The target is a DUF4176 domain-containing protein from an uncultured Blautia species, and the sequence used here may be a single domain of it. Its binding site combines a helical face with a neighboring patch of strands and loops.

Target sequence: MEKLFPIGTVVKFNENPLEYTITGYFPQNKETKEVFTYMAVNASFGITTGPGAILFNTDQIGKVIFEGYRDKKADQFLEKLEAVPAILARVEHTGTGE

The starting design is an 84-residue minibinder: QSLQAIGGVLDDDDPNEIAIVTLEPNDRGRYDIWLTWYDVKTLRRVRRVRLAEIEDDDDDDEDIYINVFEDGDEPRATVTRVRR

In silico complex, binder last:
């Protein structure tokens, strides 16, 4: 069915007392180059001077506290997002842009 | 080294296209911020633009946030550096 939660979805992780709000998709960790499914921020305070966004995959979610807003535009975007893993797998290294 | 969050994917008005933001190393030892549009059915690159060039601050405890937005018809990026 739906594979991705919409923006604004609030999740918790096991053994972490904090709630996080999903704010983006397919972020890349600069150091490791690993691409994750989601980016999220602290649900109460947003982006702060402490730890900013966290990156995580769907299987790390312990509990969904609140599912974010969905309308027709959001659903269309979520549908397009399903192509991103295949796009990224097909894209070769930086050499393809030459 | 620093953990950094980089916005990855952006929507546009074309129902068959999606844009991906990447940080790509260049010949100057820095990084280019690219915005690249892909067709979601063929998976082929449609077009791309370079939005900015930024330095690599491996020695600093910073997170880098890249916000891409449209100013009229032209995409632009802002880069925000936040110390941990």
């Amino acid at each position: 069915m739906e594979k991705l939660f919409p923006i604004g979805t609030v999740v918790k992780f096991n053994e972490n007392p904090l709630e996080y709000t999903i704010t983006g998709y397919f972020p890349q960790n600069k150091e490791t180059k690993e691409v994750f499914t989601y980016m999220a921020v602290n649900a109460s305070f947003g982006i702060t001077t402490g730890p900013g966004a966290i990156l995580f995959n769907t299987d790390q979610i312990g509990k969904v506290i609140f599912e974010g807003y969905r309308d027709k535009k959001a659903d269309q975007f979520l549908e397009k997002l399903e192509a991103v893993p295949a796009i990224l797998a097909r894209v070769e290294h930086t050499g393809t842009g030459e | 080294q620093s953990l950094q969050a980089i916005g990855g994917v952006l929507d546009d008005d074309d129902p068959n296209e999606i844009a991906i933001v990447t940080l790509e190393p260049n010949d100057r030892g820095r990084y280019d911020i690219w915005l690249t549009w892909y067709d979601v059915k063929t998976l082929r690159r449609v077009r791309r633009v370079r939005l900015a060039e930024i330095e690599d601050d491996d020695d600093d405890d910073e997170d880098i946030y890249i916000n891409v937005f449209e100013d009229g018809d032209e995409p632009r990026a802002t880069v925000t550096r936040v110390r941990r």

All structures and binding outcomes described here come from calculation, and none from measurement.

At the outset, binder V9, I18, Y38, V40 and L43 lie along the target's helical face, from F77 to V91. Target K80 is held by binder backbone groups and by salt bridges from D11 and D12. At the other patch, binder D56 pairs with target K30 and binder Y65 rests on target I47. Each design below makes substitutions in the binder and is compared with the reference, the best design up to that point.

I6Y leaves computed binding about the same. The loop isoleucine only grazes target P27, Q28 and K30, whereas the tyrosine settles against Q28. One closer contact brings no evident benefit, and the starting design remains the reference.

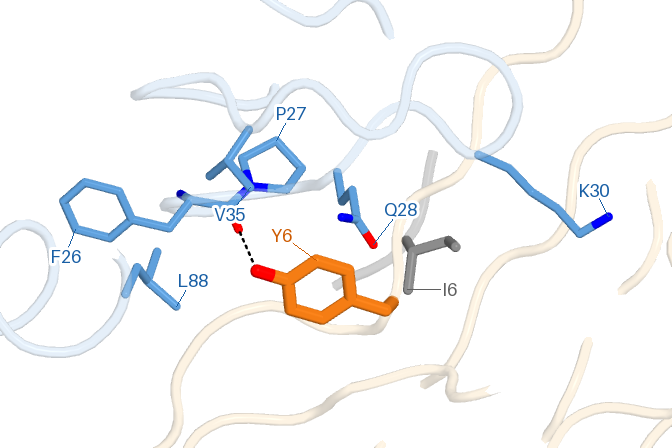
I6Y near target F26, P27, Q28 and K30, with the old side chain gray, the new one orange and target residues blue. These views use one predicted model apiece and draw its polar contacts as dashes; the text follows the consensus of the predictions, so the two can differ.

R83M is predicted to be tolerated, without improving on the reference. Arginine in this strand skims target T49, and methionine skims G50. The pose shifts, adding a backbone hydrogen bond from binder L3 to target Q28 and bringing binder Y65 and V82 against target M39 and I47, yet these contacts yield no net gain.

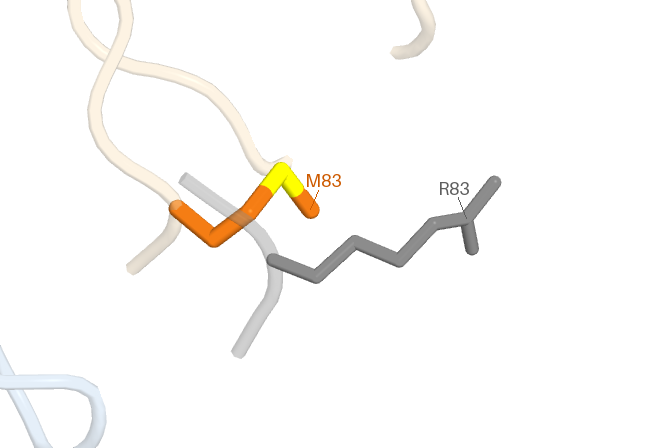
R83M, with no target residue close enough to be drawn.

L3I+Q4K+R83K is level with the reference by the score and is not kept. Binder position 4 gives up its packing against target K30, while positions 3 and 83 touch the target only lightly before and after.

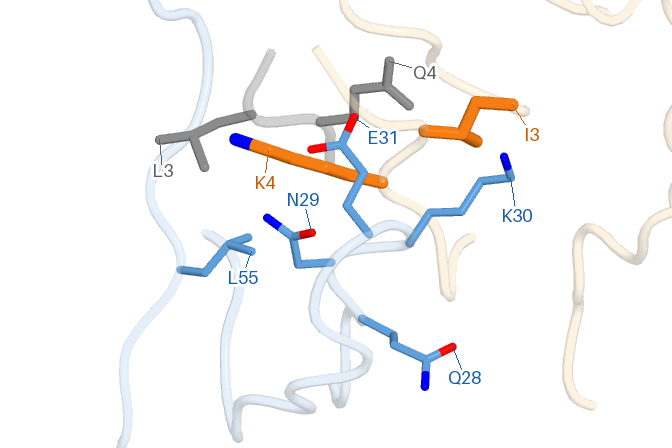
L3I and Q4K near target Q28, N29, K30, E31 and L55.

Q4R is likewise computed to be neutral. The glutamine lies against target K30, but the arginine merely brushes Q28. Since lysine also lost that contact without a net penalty, it seems dispensable in this pose.

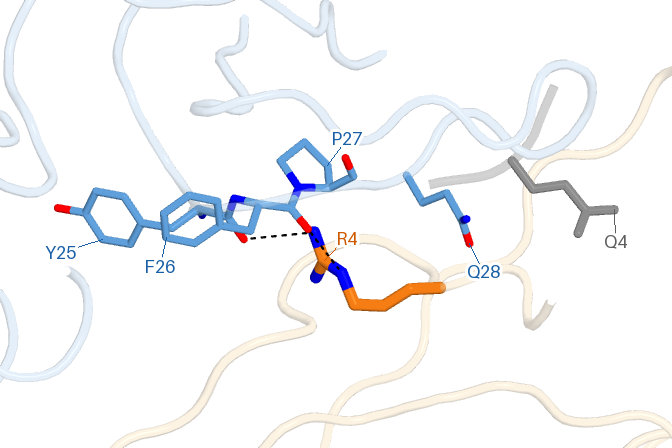
Q4R near target Y25, F26, P27 and Q28, with the old binder laid onto the new pose.

With L10D, computed binding goes up, and this design becomes the reference. The loop leucine hardly reaches target F77, whereas the aspartate sits against it. The pose shifts: binder V9 leaves target F77 and L81, and binder D11 leaves F77, while binder E62 gains a backbone hydrogen bond to target K30 and binder Y65 meets target M39. A carboxylate is an unlikely partner for a phenyl ring, so the benefit may come from the repositioning.

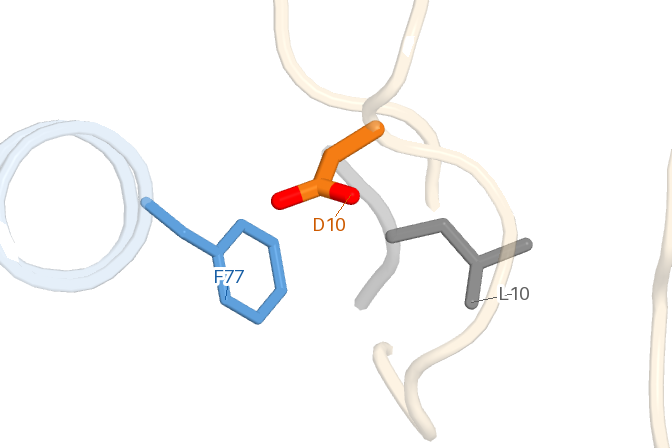
L10D beside target F77, with the old binder laid onto the new pose.

L43H makes no appreciable difference to the score and is set aside. Histidine keeps the loop leucine's packing against target A86 and I87, though the backbone hydrogen bond to R90 disappears. In this setting, a polar ring can apparently cover the same stretch of helix.

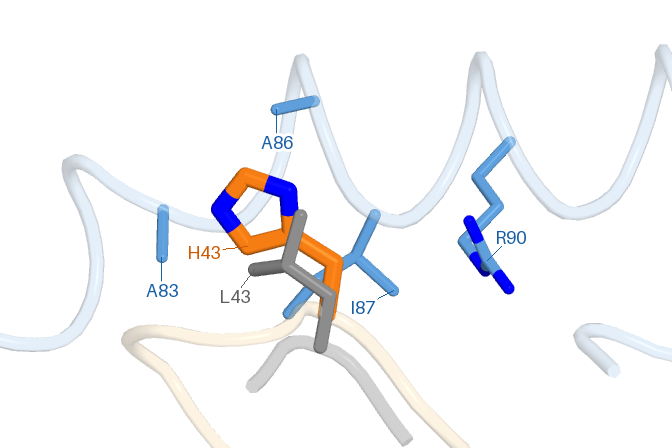
L43H beside target A83, A86, I87 and R90.

R44S is predicted to be tolerated but is not adopted. Serine removes a positive charge close to target R90, which might be expected to help. The backbone hydrogen bond to R90 passes from binder L43 to T42, and the unchanged result suggests that the repulsion costs little.

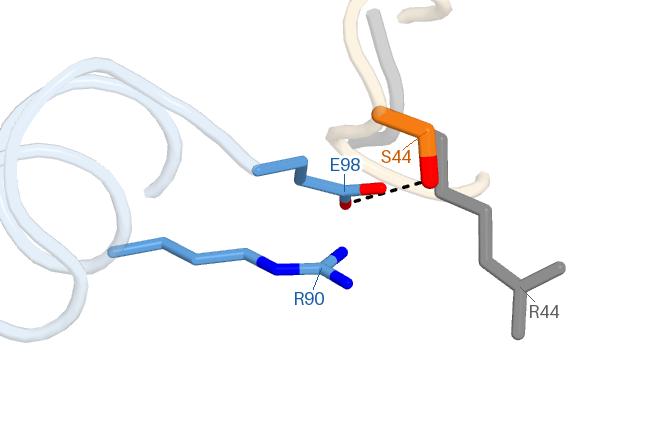
R44S near target R90 and E98.

I18W is predicted to be severely damaging. The isoleucine, on the binder's second strand, nestles among target F77, K80 and L81, and with tryptophan the calculation finds no reliable bound arrangement. The indole is probably too large for this space.

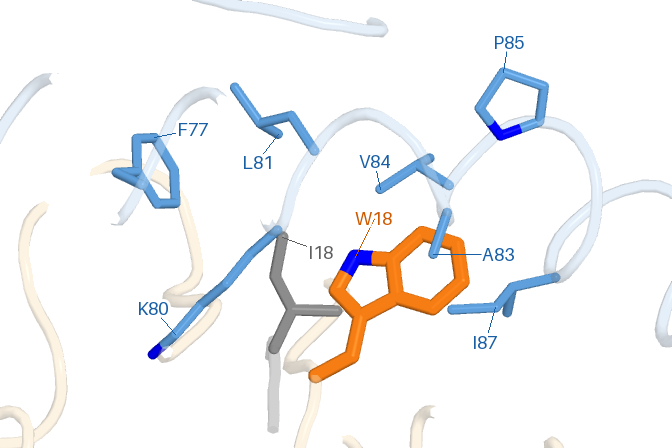
I18W laid onto the earlier design's pose, near target F77, K80, L81 and V84.

Q1M is favored by the calculation and joins L10D in the reference. The terminal glutamine makes only glancing contacts with target Q28, K30 and K33, but methionine lies against P27, M39 and L55, a nonpolar cluster well suited to its flexible, hydrophobic side chain. Binder S2 and A5 now form backbone-to-backbone hydrogen bonds with target Q28 and Y25, and binder I18 reaches target V84. The E62 bond to target K30 and the Y65 contact with target M39 are lost. Methionine appears to anchor the first strand where its backbone can pair with the target's.

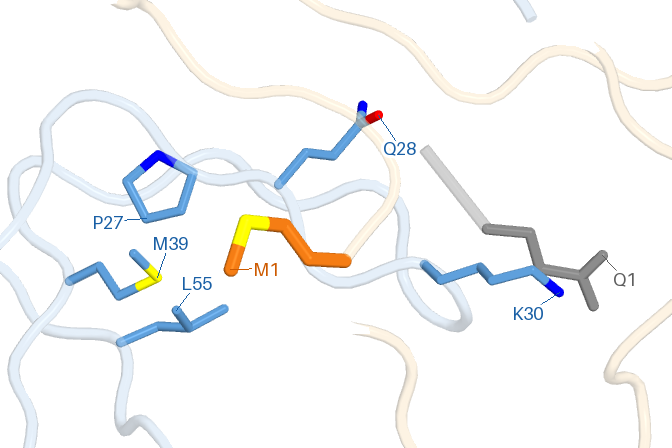
Q1M near target P27, M39 and L55, with the old binder laid onto the new pose.

L43H, made in this new reference, is computed to be unfavorable. As before, histidine retains target A86 and I87 and loses the bond to R90. This time the pose shifts, separating binder M1 from target P27 and M39 and breaking a hydrogen bond from binder S2 to target Q28, despite new contacts with target V84 and R90. The cost may therefore fall on distant contacts that the earlier reference lacked.

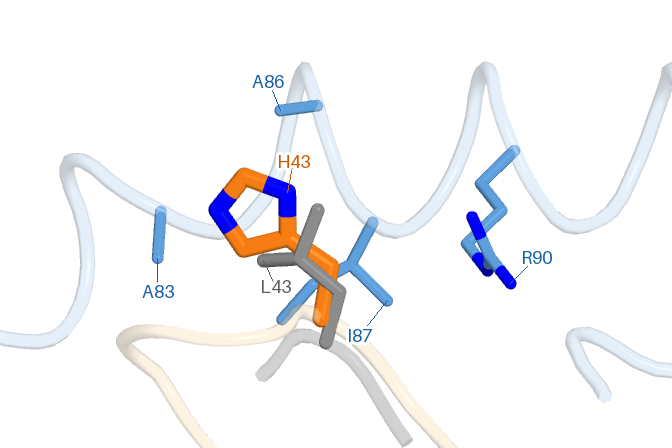
L43H in the M1-containing binder, beside target A83, A86, I87 and R90.

L43G is far inferior by the score. Glycine has no side chain to cover target A86 and I87, and it scarcely touches the helix. Binder T42 takes over the bond to target R90, but the pose moves, and binder M1 and S2 again lose contacts. Comparison with histidine suggests that bulk at position 43 matters.

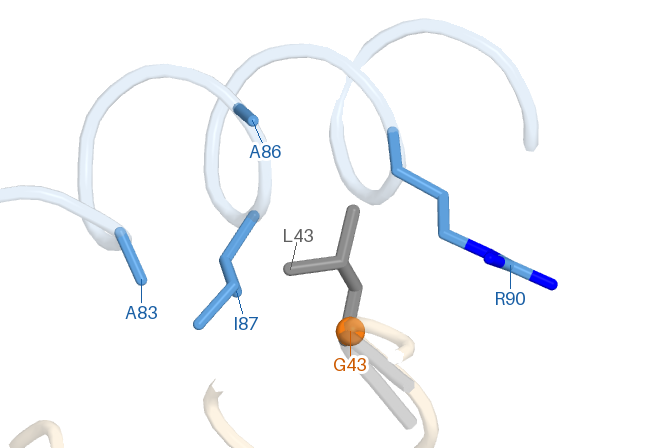
L43G beside target A83, A86, I87 and R90.

I20L has little effect on computed binding, so the reference stands. Isoleucine on the second strand lightly touches target V84, I87 and L88. Leucine, of the same size and hydrophobicity, fits more closely against V84.

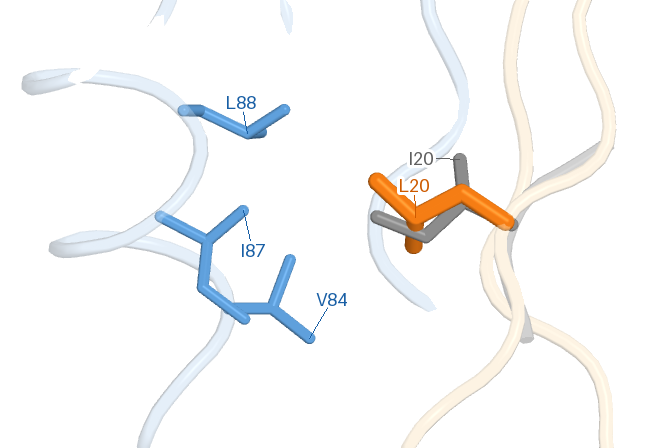
I20L facing target V84, I87 and L88.

With M1R, computed binding goes down. Arginine abandons target P27, M39 and L55 and only brushes K30. Binder S2 loses its hydrogen bonds to target Q28 and binder A5 leaves target F26, although binder Y65 regains target M39. Both glutamine and arginine thus miss the cluster, supporting the inference that it needs a nonpolar partner.

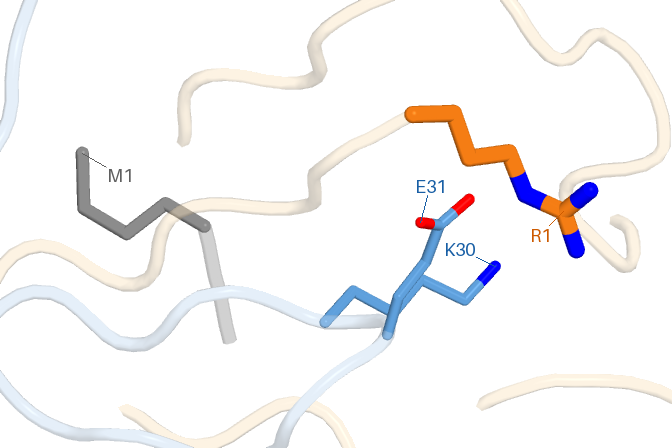
M1R near target K30 and E31, with the old binder laid onto the new pose.

Q4S is disfavored by the calculation. The glutamine now runs loosely along target G24 to P27 and M39, while serine grazes F26 to Q28. Binder M1 loses target P27 and M39, and the S2 backbone pairing with target Q28 breaks; new contacts from binder I20 and Y65 do not compensate. Glutamine may help seat the strand, a role it need not have had when lysine and arginine were tolerated.

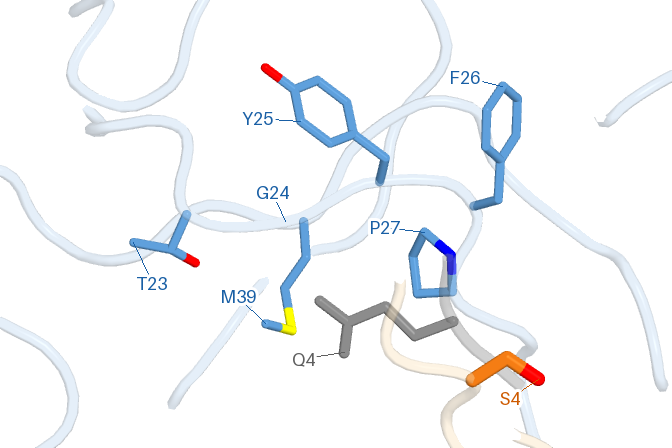
Q4S near target G24, Y25, F26, P27 and M39.

I20T is computed to be highly unfavorable, and no trustworthy complex emerges. The isoleucine's light contacts with target V84, I87 and L88 do not explain so large an effect. Because leucine was tolerated, hydrophobic bulk may be needed here, either at the interface or within the binder's own fold.

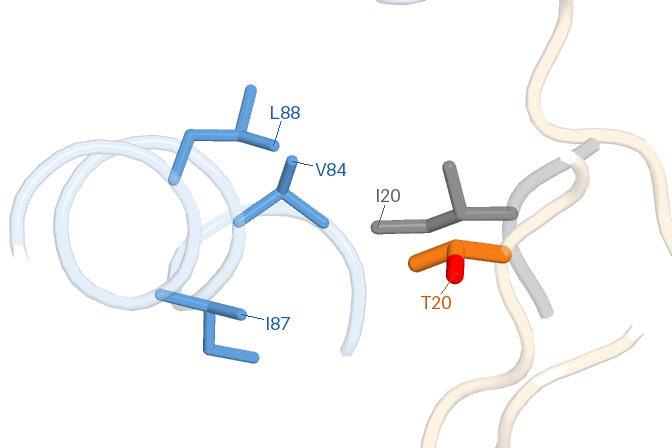
I20T facing target V84, I87 and L88.

D11G+E17T+D60P is predicted to be advantageous, and all three substitutions enter the reference. Binder D11 had no stable target contact left, whereas glycine makes a backbone hydrogen bond to target K80, and T17 preserves the one made by E17. Proline removes a negative charge near target E31. Binder D12 also regains its backbone bond to target K80, and binder D56 its salt bridge with target K30. A more adaptable loop and reduced repulsion are both plausible causes, but no substitution can be credited alone.

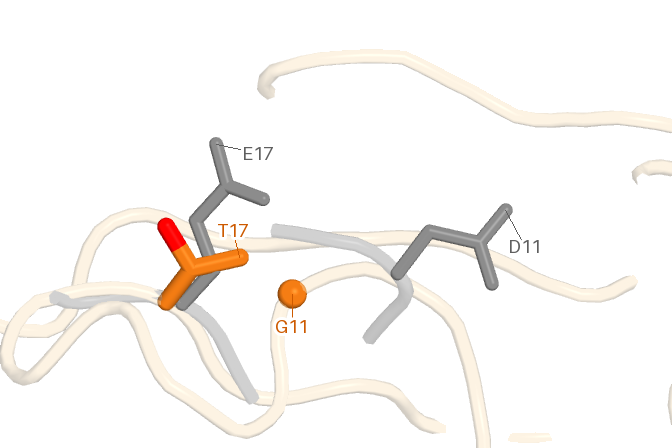
D11G and E17T, with no target residue close enough to be drawn.

P15A is inferior by the score. The proline lies at the fringe of target Q76 and K80. Alanine gains a backbone hydrogen bond to K80, but binder D12 and D14 lose theirs. The rigid proline probably shapes the loop so that several carbonyls can meet the lysine together.

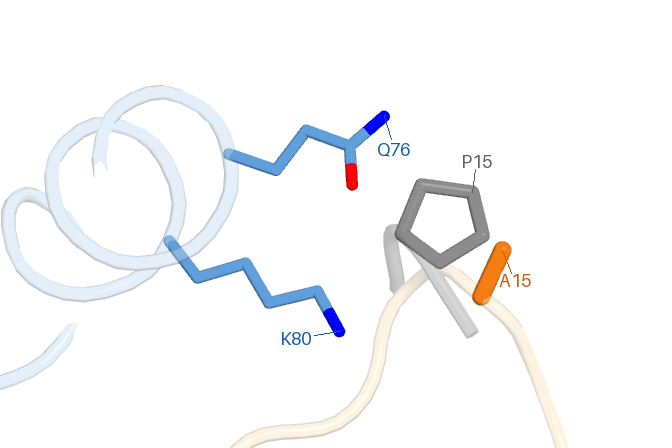
P15A near target Q76 and K80.

S2Y+L43F+D63Y is predicted to be damaging. Phenylalanine extends the contact at position 43 to target A83 and R90, and position 63 remains marginal to target P51. Tyrosine at position 2 loses the serine's hydrogen bonds to target Q28 and its contact with K30, while binder M1 leaves target P27 and M39. Despite new contacts with target F26 and V84, the first strand seems less well seated, though the three effects cannot be separated.

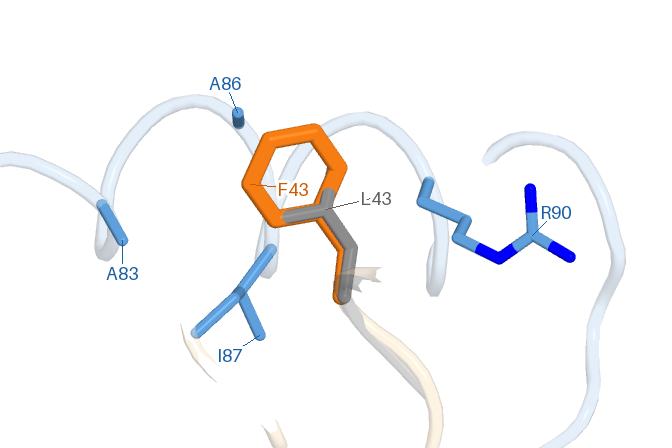
L43F beside target A83, A86, I87 and R90.

The best design overall carries Q1M+L10D+D11G+E17T+D60P. It is far superior to the start by the score, and its interface is modelled with confidence.

Final sequence: MSLQAIGGVDGDDDPNTIAIVTLEPNDRGRYDIWLTWYDVKTLRRVRRVRLAEIEDDDDPDEDIYINVFEDGDEPRATVTRVRR

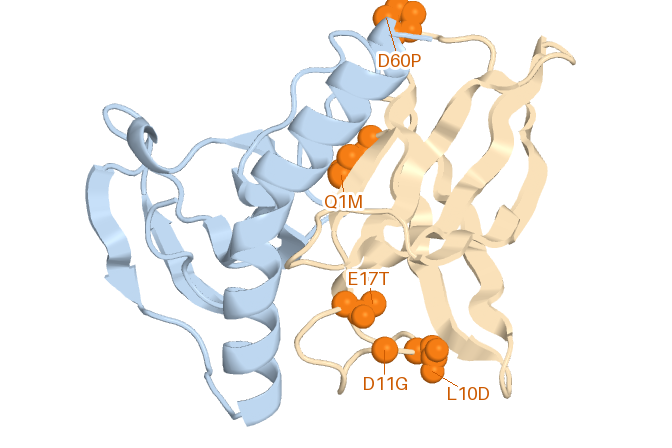
The final complex, with the target pale blue, the binder pale orange and side chains that differ from the start as orange spheres.

The predictions favor a binder that holds both parts of the site. At the strand and loop patch, they favor methionine at binder position 1 against target P27, M39 and L55, followed by a strand that retains S2 and Q4 and pairs its backbone with target Y25 and Q28. Binder D56 supplies an acid for target K30, and binder Y65 an aromatic ring for target I47.

Along the helical face, they favor isoleucine at binder position 18, isoleucine or leucine at 20 and leucine at 43, with Y38 and V40 completing the nonpolar cover. Target K80 is best met by backbone groups from binder positions 11, 12, 14 and 17, in a loop that keeps D10 and P15. The calculations argue against a positive side chain at position 1, a large aromatic at 18, a small polar residue at 20 and glycine at 43, and against changes that add a local contact while dislodging the first strand or the loop around target K80.